The target is a polynucleotide kinase (PNKP) phosphatase domain-containing protein from Actinomycetes, possibly one domain of it: MTSIDPPVTRRQRAVLVDVDGTLAIRGKRSPYDWSRVGEDQPNPAVIELVQTVSAAGRHRIVVMSGRKEQCRQQTEMWLDAQGIEFDDLFLRADHDDRPDHKTKADLYRRFVAPRYEVAFVIDDRDSVVRMWRTVFKLTVCQVADGDF

The starting binder is a 94-residue minibinder: SDEEEDDRIAFRGLERIRDMRKALYKGKNGRSYLSEEEIRRYIRQLERLAERFSKKPNNEVHQEVVRQAKTEANFFRMFLEELRRRGGGGGGRR

Structure prediction before any mutation:
Amino acid sequence: MTSIDPPVTRRQRAVLVDVDGTLAIRGKRSPYDWSRVGEDQPNPAVIELVQTVSAAGRHRIVVMSGRKEQCRQQTEMWLDAQGIEFDDLFLRADHDDRPDHKTKADLYRRFVAPRYEVAFVIDDRDSVVRMWRTVFKLTVCQVADGDF
Amino acid sequence: SDEEEDDRIAFRGLERIRDMRKALYKGKNGRSYLSEEEIRRYIRQLERLAERFSKKPNNEVHQEVVRQAKTEANFFRMFLEELRRRGGGGGGRR
Repeated sequence: MTSIDPPVTRRQRAVLVDVDGTLAIRGKRSPYDWSRVGEDQPNPAVIELVQTVSAAGRHRIVVMSGRKEQCRQQTEMWLDAQGIEFDDLFLRADHDDRPDHKTKADLYRRFVAPRYEVAFVIDDRDSVVRMWRTVFKLTVCQVADGDF
Repeated sequence: SDEEEDDRIAFRGLERIRDMRKALYKGKNGRSYLSEEEIRRYIRQLERLAERFSKKPNNEVHQEVVRQAKTEANFFRMFLEELRRRGGGGGGRR
């Protein structure tokens, strides 16, 4: 069967996936030690969940993170090392110091909503989960204690 | 509208960038998938994408293409450099 990507004008179904506290366990690394993001410990349960969704072939995997753009290569390498085949990765601009929920809402409006029909979100942080649920009316699988 | 079409074209650009990375993932499982010349071709395509979409510096979707294309071109250059250090495209195998 020859696979042909759908036209850009049709929105594809997607799952939106966070990294820190979701795919990666929050460790003792300083959040400002961007040179060491490649050393993050994976959360095996969340990795398996995302791999299972990906393997079913019904959803694109869109990764969105509060990490700054300067971490892109290390983040991509880390995701690849975990076996996560992602379809997009959107990060916080290097000069963006807004709270995670504001940054992610902006990224969603500009880069995700025009292209994807998001079926559900996998995230952990309370403020972000609340934003997904109340502002965008998205279903969220909150996978960890997110009071931070 | 013309603005919506400009955005659609840019979103296709992002998709092309992702497709190139996906091709490399498959090549990592088999050494015969991406040759050094294929990687160089991707680098040139990414550079052309960055040039094409840099013409509208105030369009945020176009600038996302520019930024991701430049990042991915750099990634492919680093990957190519590593292959060359280990004996170059195919030399270490045959």

The site includes a helical stretch of the target bearing Glu69, Arg72, Gln73, Glu76, Met77 and Asp80, followed by a loop with Glu85, Phe86 and Asp87. Target Arg110, Phe111, Pro114 and Arg115 form a neighbouring patch. The binder meets this surface with helices 1 and 3. Every structure and binding outcome here is computed rather than measured. Each design edits the best sequence so far, the parent sequence, and is compared with it.

## Design 1: E72L

E72L, in helix 3, greatly improves predicted binding. Binder Glu72 lies close to target Glu76, acid against acid, whereas leucine makes no lasting contact, so the gain probably comes from relieving repulsion. The pose also shifts, with binder Arg18 leaving target Glu76 for Asp88 and the Asp87 backbone. This becomes the parent sequence.

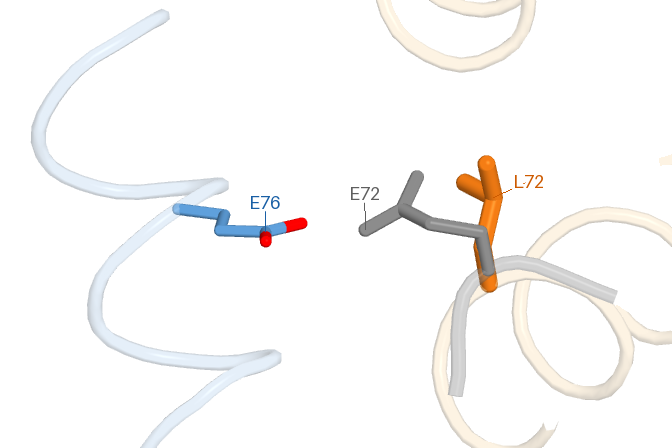
E72L near target Glu76, with the old side chain gray, the new one orange and target residues blue. Dashes in these pictures mark polar contacts in a single prediction; a bond that most other predictions lack is treated as absent in the text.

## Design 2: R18S, R31T, Q68R

Together, R18S in helix 1, R31T in a loop and Q68R in helix 3 sharply reduce predicted binding. Serine keeps the hydrogen bond to the target's Asp87 backbone but loses Asp88 and Tyr116, and threonine drops the salt bridge to target Glu85. Binder Arg68 pairs with target Asp88, though it brings positive charge close to target Arg72. Any of these changes could contribute, and none is kept.

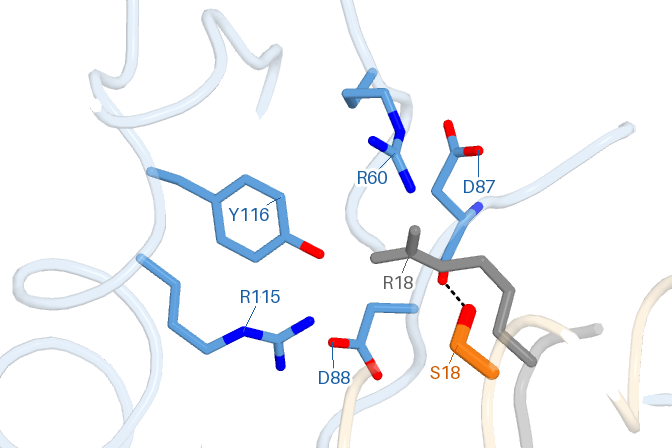
R18S with target Arg60, Asp87, Asp88, Arg115 and Tyr116.

## Design 3: E15Q

With E15Q in helix 1, predicted binding is essentially unchanged. Both glutamate and glutamine only graze target Arg115, which suggests the charge here contributes little. The parent sequence stays.

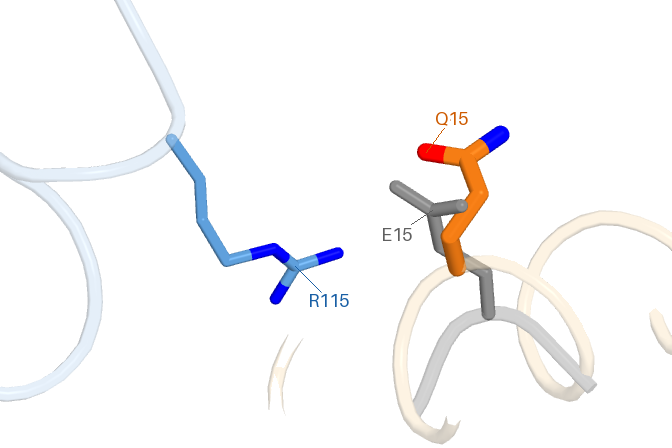
E15Q beside target Arg115.

## Design 4: R18W, R31K, V61A

R18W in helix 1, R31K in the loop and V61A in helix 3 reduce predicted binding severely, leaving no reliable pose. Tryptophan cannot replace the binder arginine's salt bridge to target Asp88, and alanine offers less than valine to target Phe111, while lysine at least preserves the charge facing target Glu85. These are chemical expectations only, and the edits are dropped without their effects being separated.

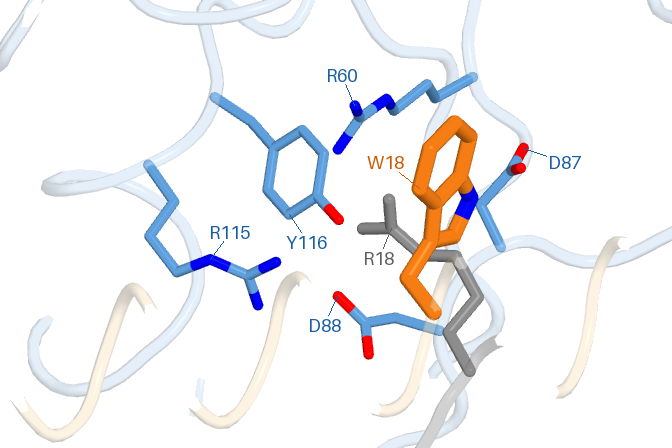
R18W with target Arg60, Asp87, Asp88, Arg115 and Tyr116.

## Design 5: F11E

F11E, in helix 1, brings a large reduction in predicted binding. The binder's phenyl ring lies against target Pro114 and Arg115, and glutamate trades that packing for a salt bridge to Arg115. An exposed ion pair, competing with water, is apparently a poor substitute for buried ring surface. Phenylalanine is retained.

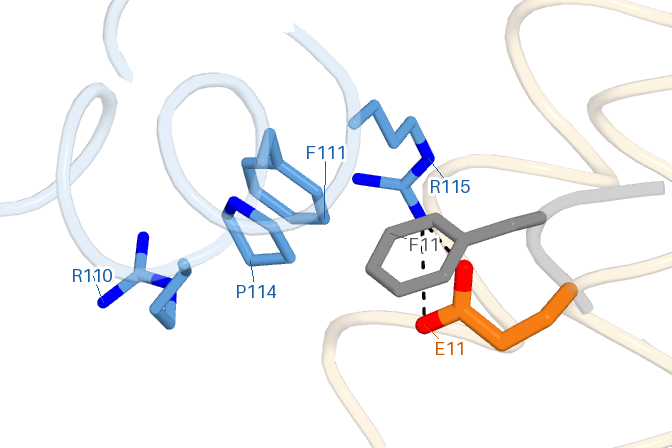
F11E with target Arg110, Phe111, Pro114 and Arg115.

## Design 6: Y25F

Y25F, in helix 1, improves predicted binding. Either ring rests on target Glu76 and Asp80, and binder Asn29 now hydrogen-bonds to Asp80. The tyrosine hydroxyl has no evident partner on the target, so removing it may spare the cost of stripping away its water. The edit enters the parent sequence.

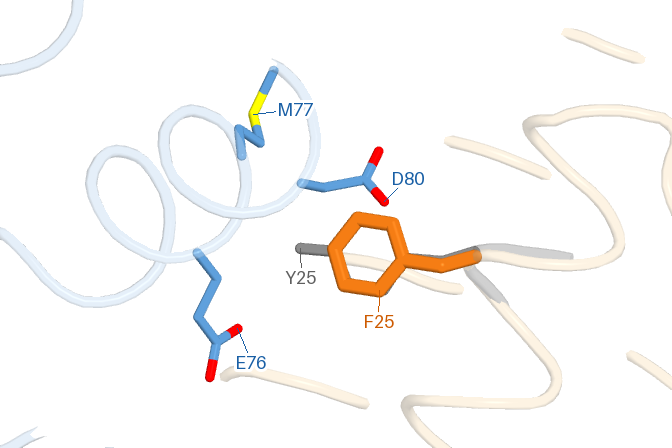
Y25F with target Glu76, Met77 and Asp80.

## Design 7: K22H, N29H, F75L

Combining K22H and N29H in helix 1 with F75L in helix 3 improves predicted binding. Binder His22 replaces lysine's salt bridge to target Asp87 with a hydrogen bond, packs against target Glu85 and avoids the like-charge approach to target Arg60. Binder His29 preserves the hydrogen bond to target Asp80, and binder Leu75 adds target Glu76 to the contacts with Gln73 and Met77.

Meanwhile binder Arg21 regains a salt bridge to target Glu76, and binder Arg18 loses its bonds to target Asp88, Tyr116 and the Asp87 backbone. No single edit can be credited, and all three are carried forward.

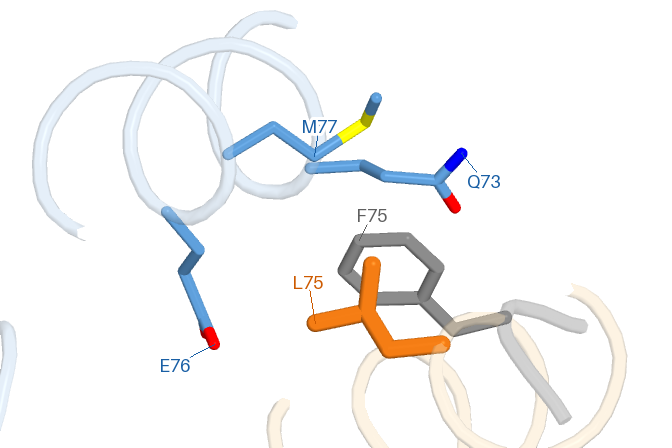
F75L with target Gln73, Glu76 and Met77.

## Design 8: E64F

Predicted binding is reduced by E64F in helix 3. Binder Glu64 packs against target Phe90 and Phe111 while forming a salt bridge to target Arg72. Phenylalanine keeps the packing and removes an unfavourable approach to target Glu69, but loses the bridge, which seems to matter more. The glutamate stays.

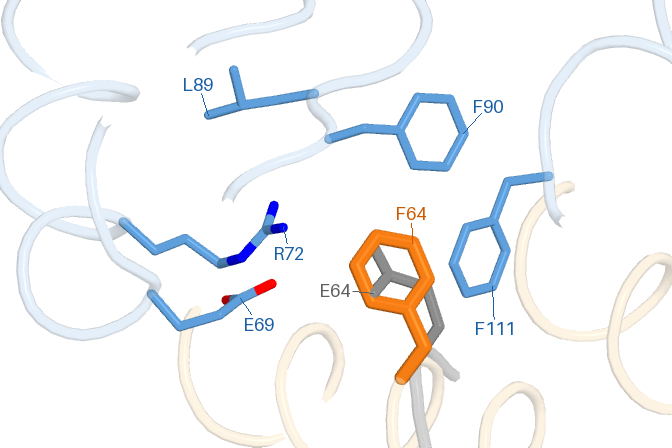
E64F with target Glu69, Arg72, Leu89, Phe90 and Phe111.

## Design 9: R18V, F25H, Q68Y

R18V and F25H in helix 1, with Q68Y in helix 3, strongly reduce predicted binding, and no dependable pose emerges. In the parent sequence, Arg18 packs against target Arg60 and Asp87, Phe25 covers target Asp80, Glu85 and Phe86, and Gln68 hydrogen-bonds to target Asp88. Valine is much shorter, histidine more polar and tyrosine bulkier than the residues they replace, so the cause is unresolved. All are discarded.

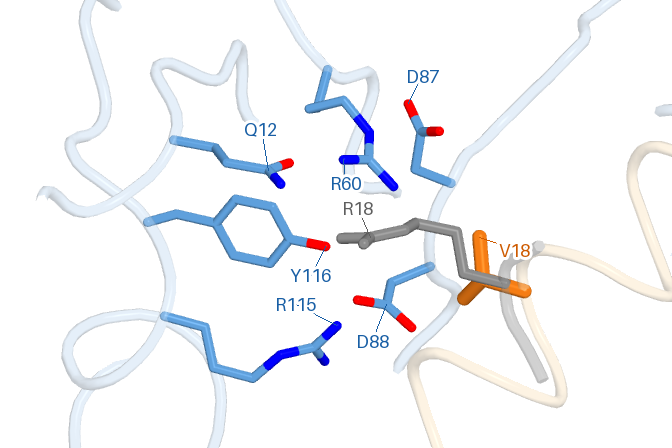
R18V with target Gln12, Arg60, Asp87, Asp88, Arg115 and Tyr116.

## Design 10: E60D

E60D, in helix 3, leaves predicted binding about where it was. The shorter acid still touches target Arg110 and adds a salt bridge to it, as does binder Asp7. Such pairing may be too exposed to pay off, and the parent sequence stands.

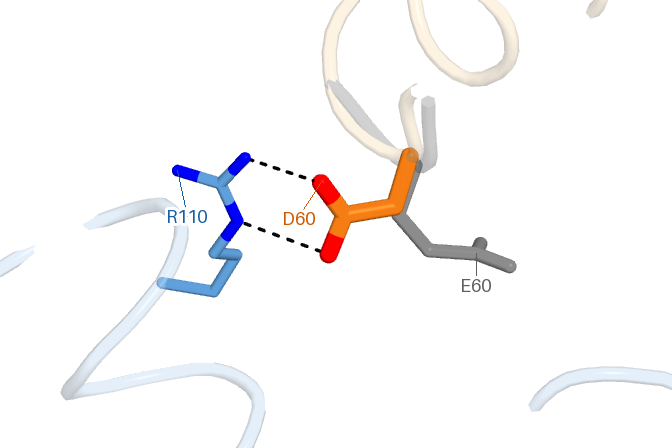
E60D beside target Arg110.

## Design 11: N74T

After N74T in helix 3, predicted binding is effectively the same. Asparagine hydrogen-bonds to target Gln73, which threonine merely brushes. That bond appears dispensable, but the edit offers no gain and is not kept.

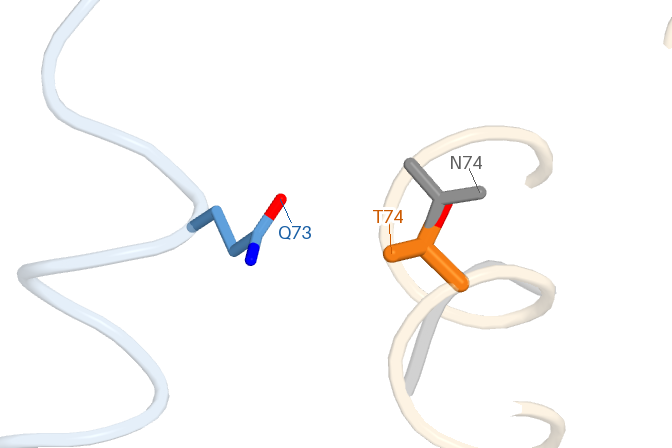
N74T beside target Gln73.

## Design 12: E15D, F25R, H62S

E15D and F25R in helix 1, plus H62S in helix 3, leave predicted binding practically unchanged. Binder Asp15 forms a salt bridge to target Arg115. Binder Arg25 still packs against target Glu85, and now pairs with Asp80 and hydrogen-bonds to the Phe86 backbone, as suits an acidic patch. Binder position 62 has no persistent contact either way. Gains and losses could be cancelling, and the parent sequence is retained.

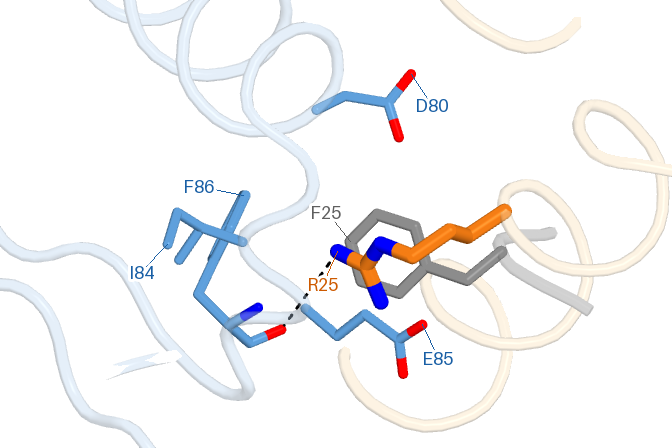
F25R with target Asp80, Ile84, Glu85 and Phe86.

## Design 13: R21I

R21I, in helix 1, reduces predicted binding drastically, with no trustworthy pose remaining. Binder Arg21 forms a salt bridge to target Glu76, lies against Phe86 and hydrogen-bonds to the Asp87 backbone. Isoleucine has neither the reach nor the polar tip for this role, which likely explains the loss. Arginine stays.

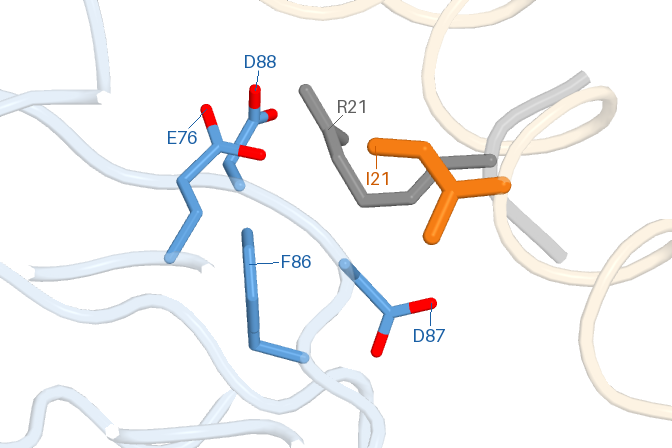
R21I laid onto the parent sequence's pose, with target Glu76, Phe86, Asp87 and Asp88.

## Design 14: M78W

M78W, in helix 3, makes no appreciable difference to predicted binding. Binder Met78 touches target Met77, while the larger tryptophan finds no stable contact. The methionine pairing therefore looks peripheral, and the edit is set aside.

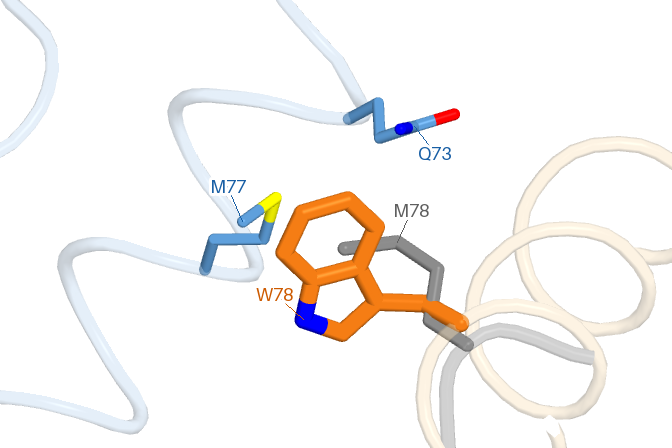
M78W with target Gln73 and Met77.

## Design 15: R21Y

With R21Y in helix 1, predicted binding is greatly reduced and the pose is again unreliable. Tyrosine offers a ring and a hydrogen-bond donor, but no charge for target Glu76. Taken with isoleucine, this suggests that packing cannot replace arginine's long, positively charged side chain. The edit is dropped.

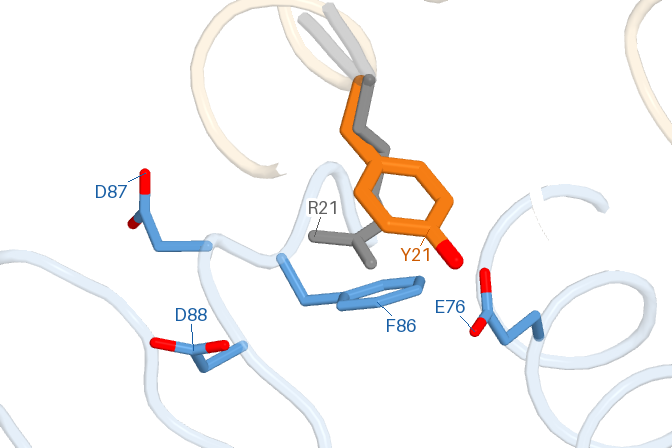
R21Y laid onto the parent sequence's pose, with target Glu76, Phe86, Asp87 and Asp88.

## Design 16: F11Y

Predicted binding holds roughly steady with F11Y in helix 1. The ring remains against target Pro114 and Arg115, and the hydroxyl's addition brings a hydrogen bond to the target's Arg110 backbone without clear benefit. Set beside the glutamate result, this points to the ring as the useful feature. The parent sequence keeps phenylalanine.

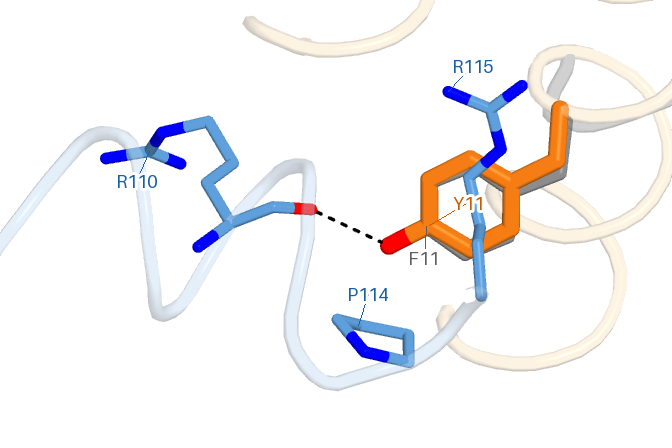
F11Y with target Arg110, Pro114 and Arg115.

## Design 17: V61M

V61M, in helix 3, leaves predicted binding nearly unchanged. Valine contacts target Phe111, and methionine reaches target Arg110 as well. The extra contact may be offset by the cost of ordering a flexible side chain. Valine is retained.

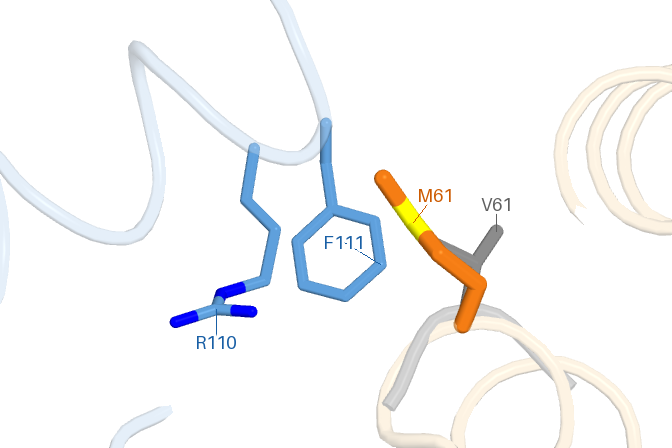
V61M with target Arg110 and Phe111.

## Design 18: E60A

For E60A in helix 3, predicted binding is essentially unchanged. Alanine still touches target Arg110. Since glutamate, aspartate and alanine fare alike, charge seems unimportant at this binder position, and the parent sequence stays.

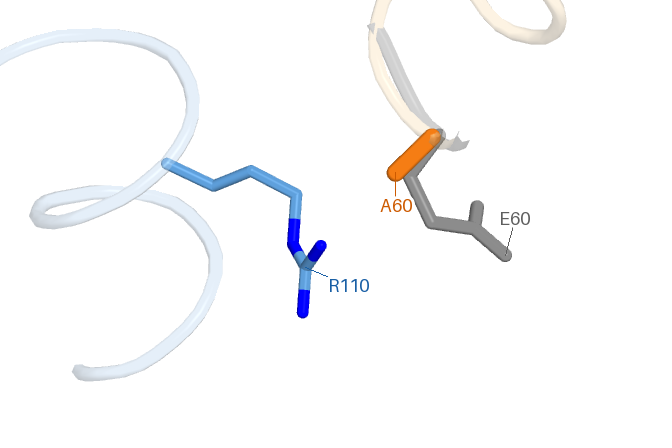
E60A beside target Arg110.

## What the target wants

The best sequence overall is design 7, which carries K22H, Y25F, N29H, E72L and F75L. Its modelled interface is confident, and its predicted binding is greatly improved over the start: SDEEEDDRIAFRGLERIRDMRHALFKGKHGRSYLSEEEIRRYIRQLERLAERFSKKPNNEVHQEVVRQAKTLANLFRMFLEELRRRGGGGGGRR

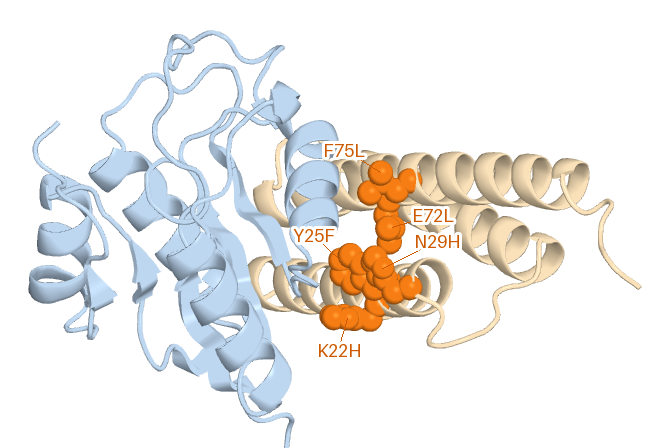
The final complex, with the target pale blue, the binder pale orange and side chains that differ from the start as orange spheres.

On helix 1, the predictions favor an aromatic ring at binder position 11, against target Pro114 and Arg115, and arginine at 21, reaching target Glu76 and the Asp87 backbone. At binder position 25 they prefer phenylalanine to tyrosine, although arginine is tolerated alongside other edits. Binder Arg18 is worth keeping, with the caveat that it is only ever replaced together with other residues.

On helix 3, they favor glutamate at binder position 64, paired with target Arg72, and an uncharged residue such as leucine at 72, near target Glu76. Binder His22, His29 and Leu75 are supported as a group. Binder positions 15, 60, 61, 74 and 78 accept the single substitutions tried, and added salt bridges to target Arg110 or Arg115 bring no evident gain.

The predictions argue against placing an acid next to target Glu76, trading the ring at binder position 11 for an acid, or swapping binder Arg21 or Glu64 for a hydrophobic side chain.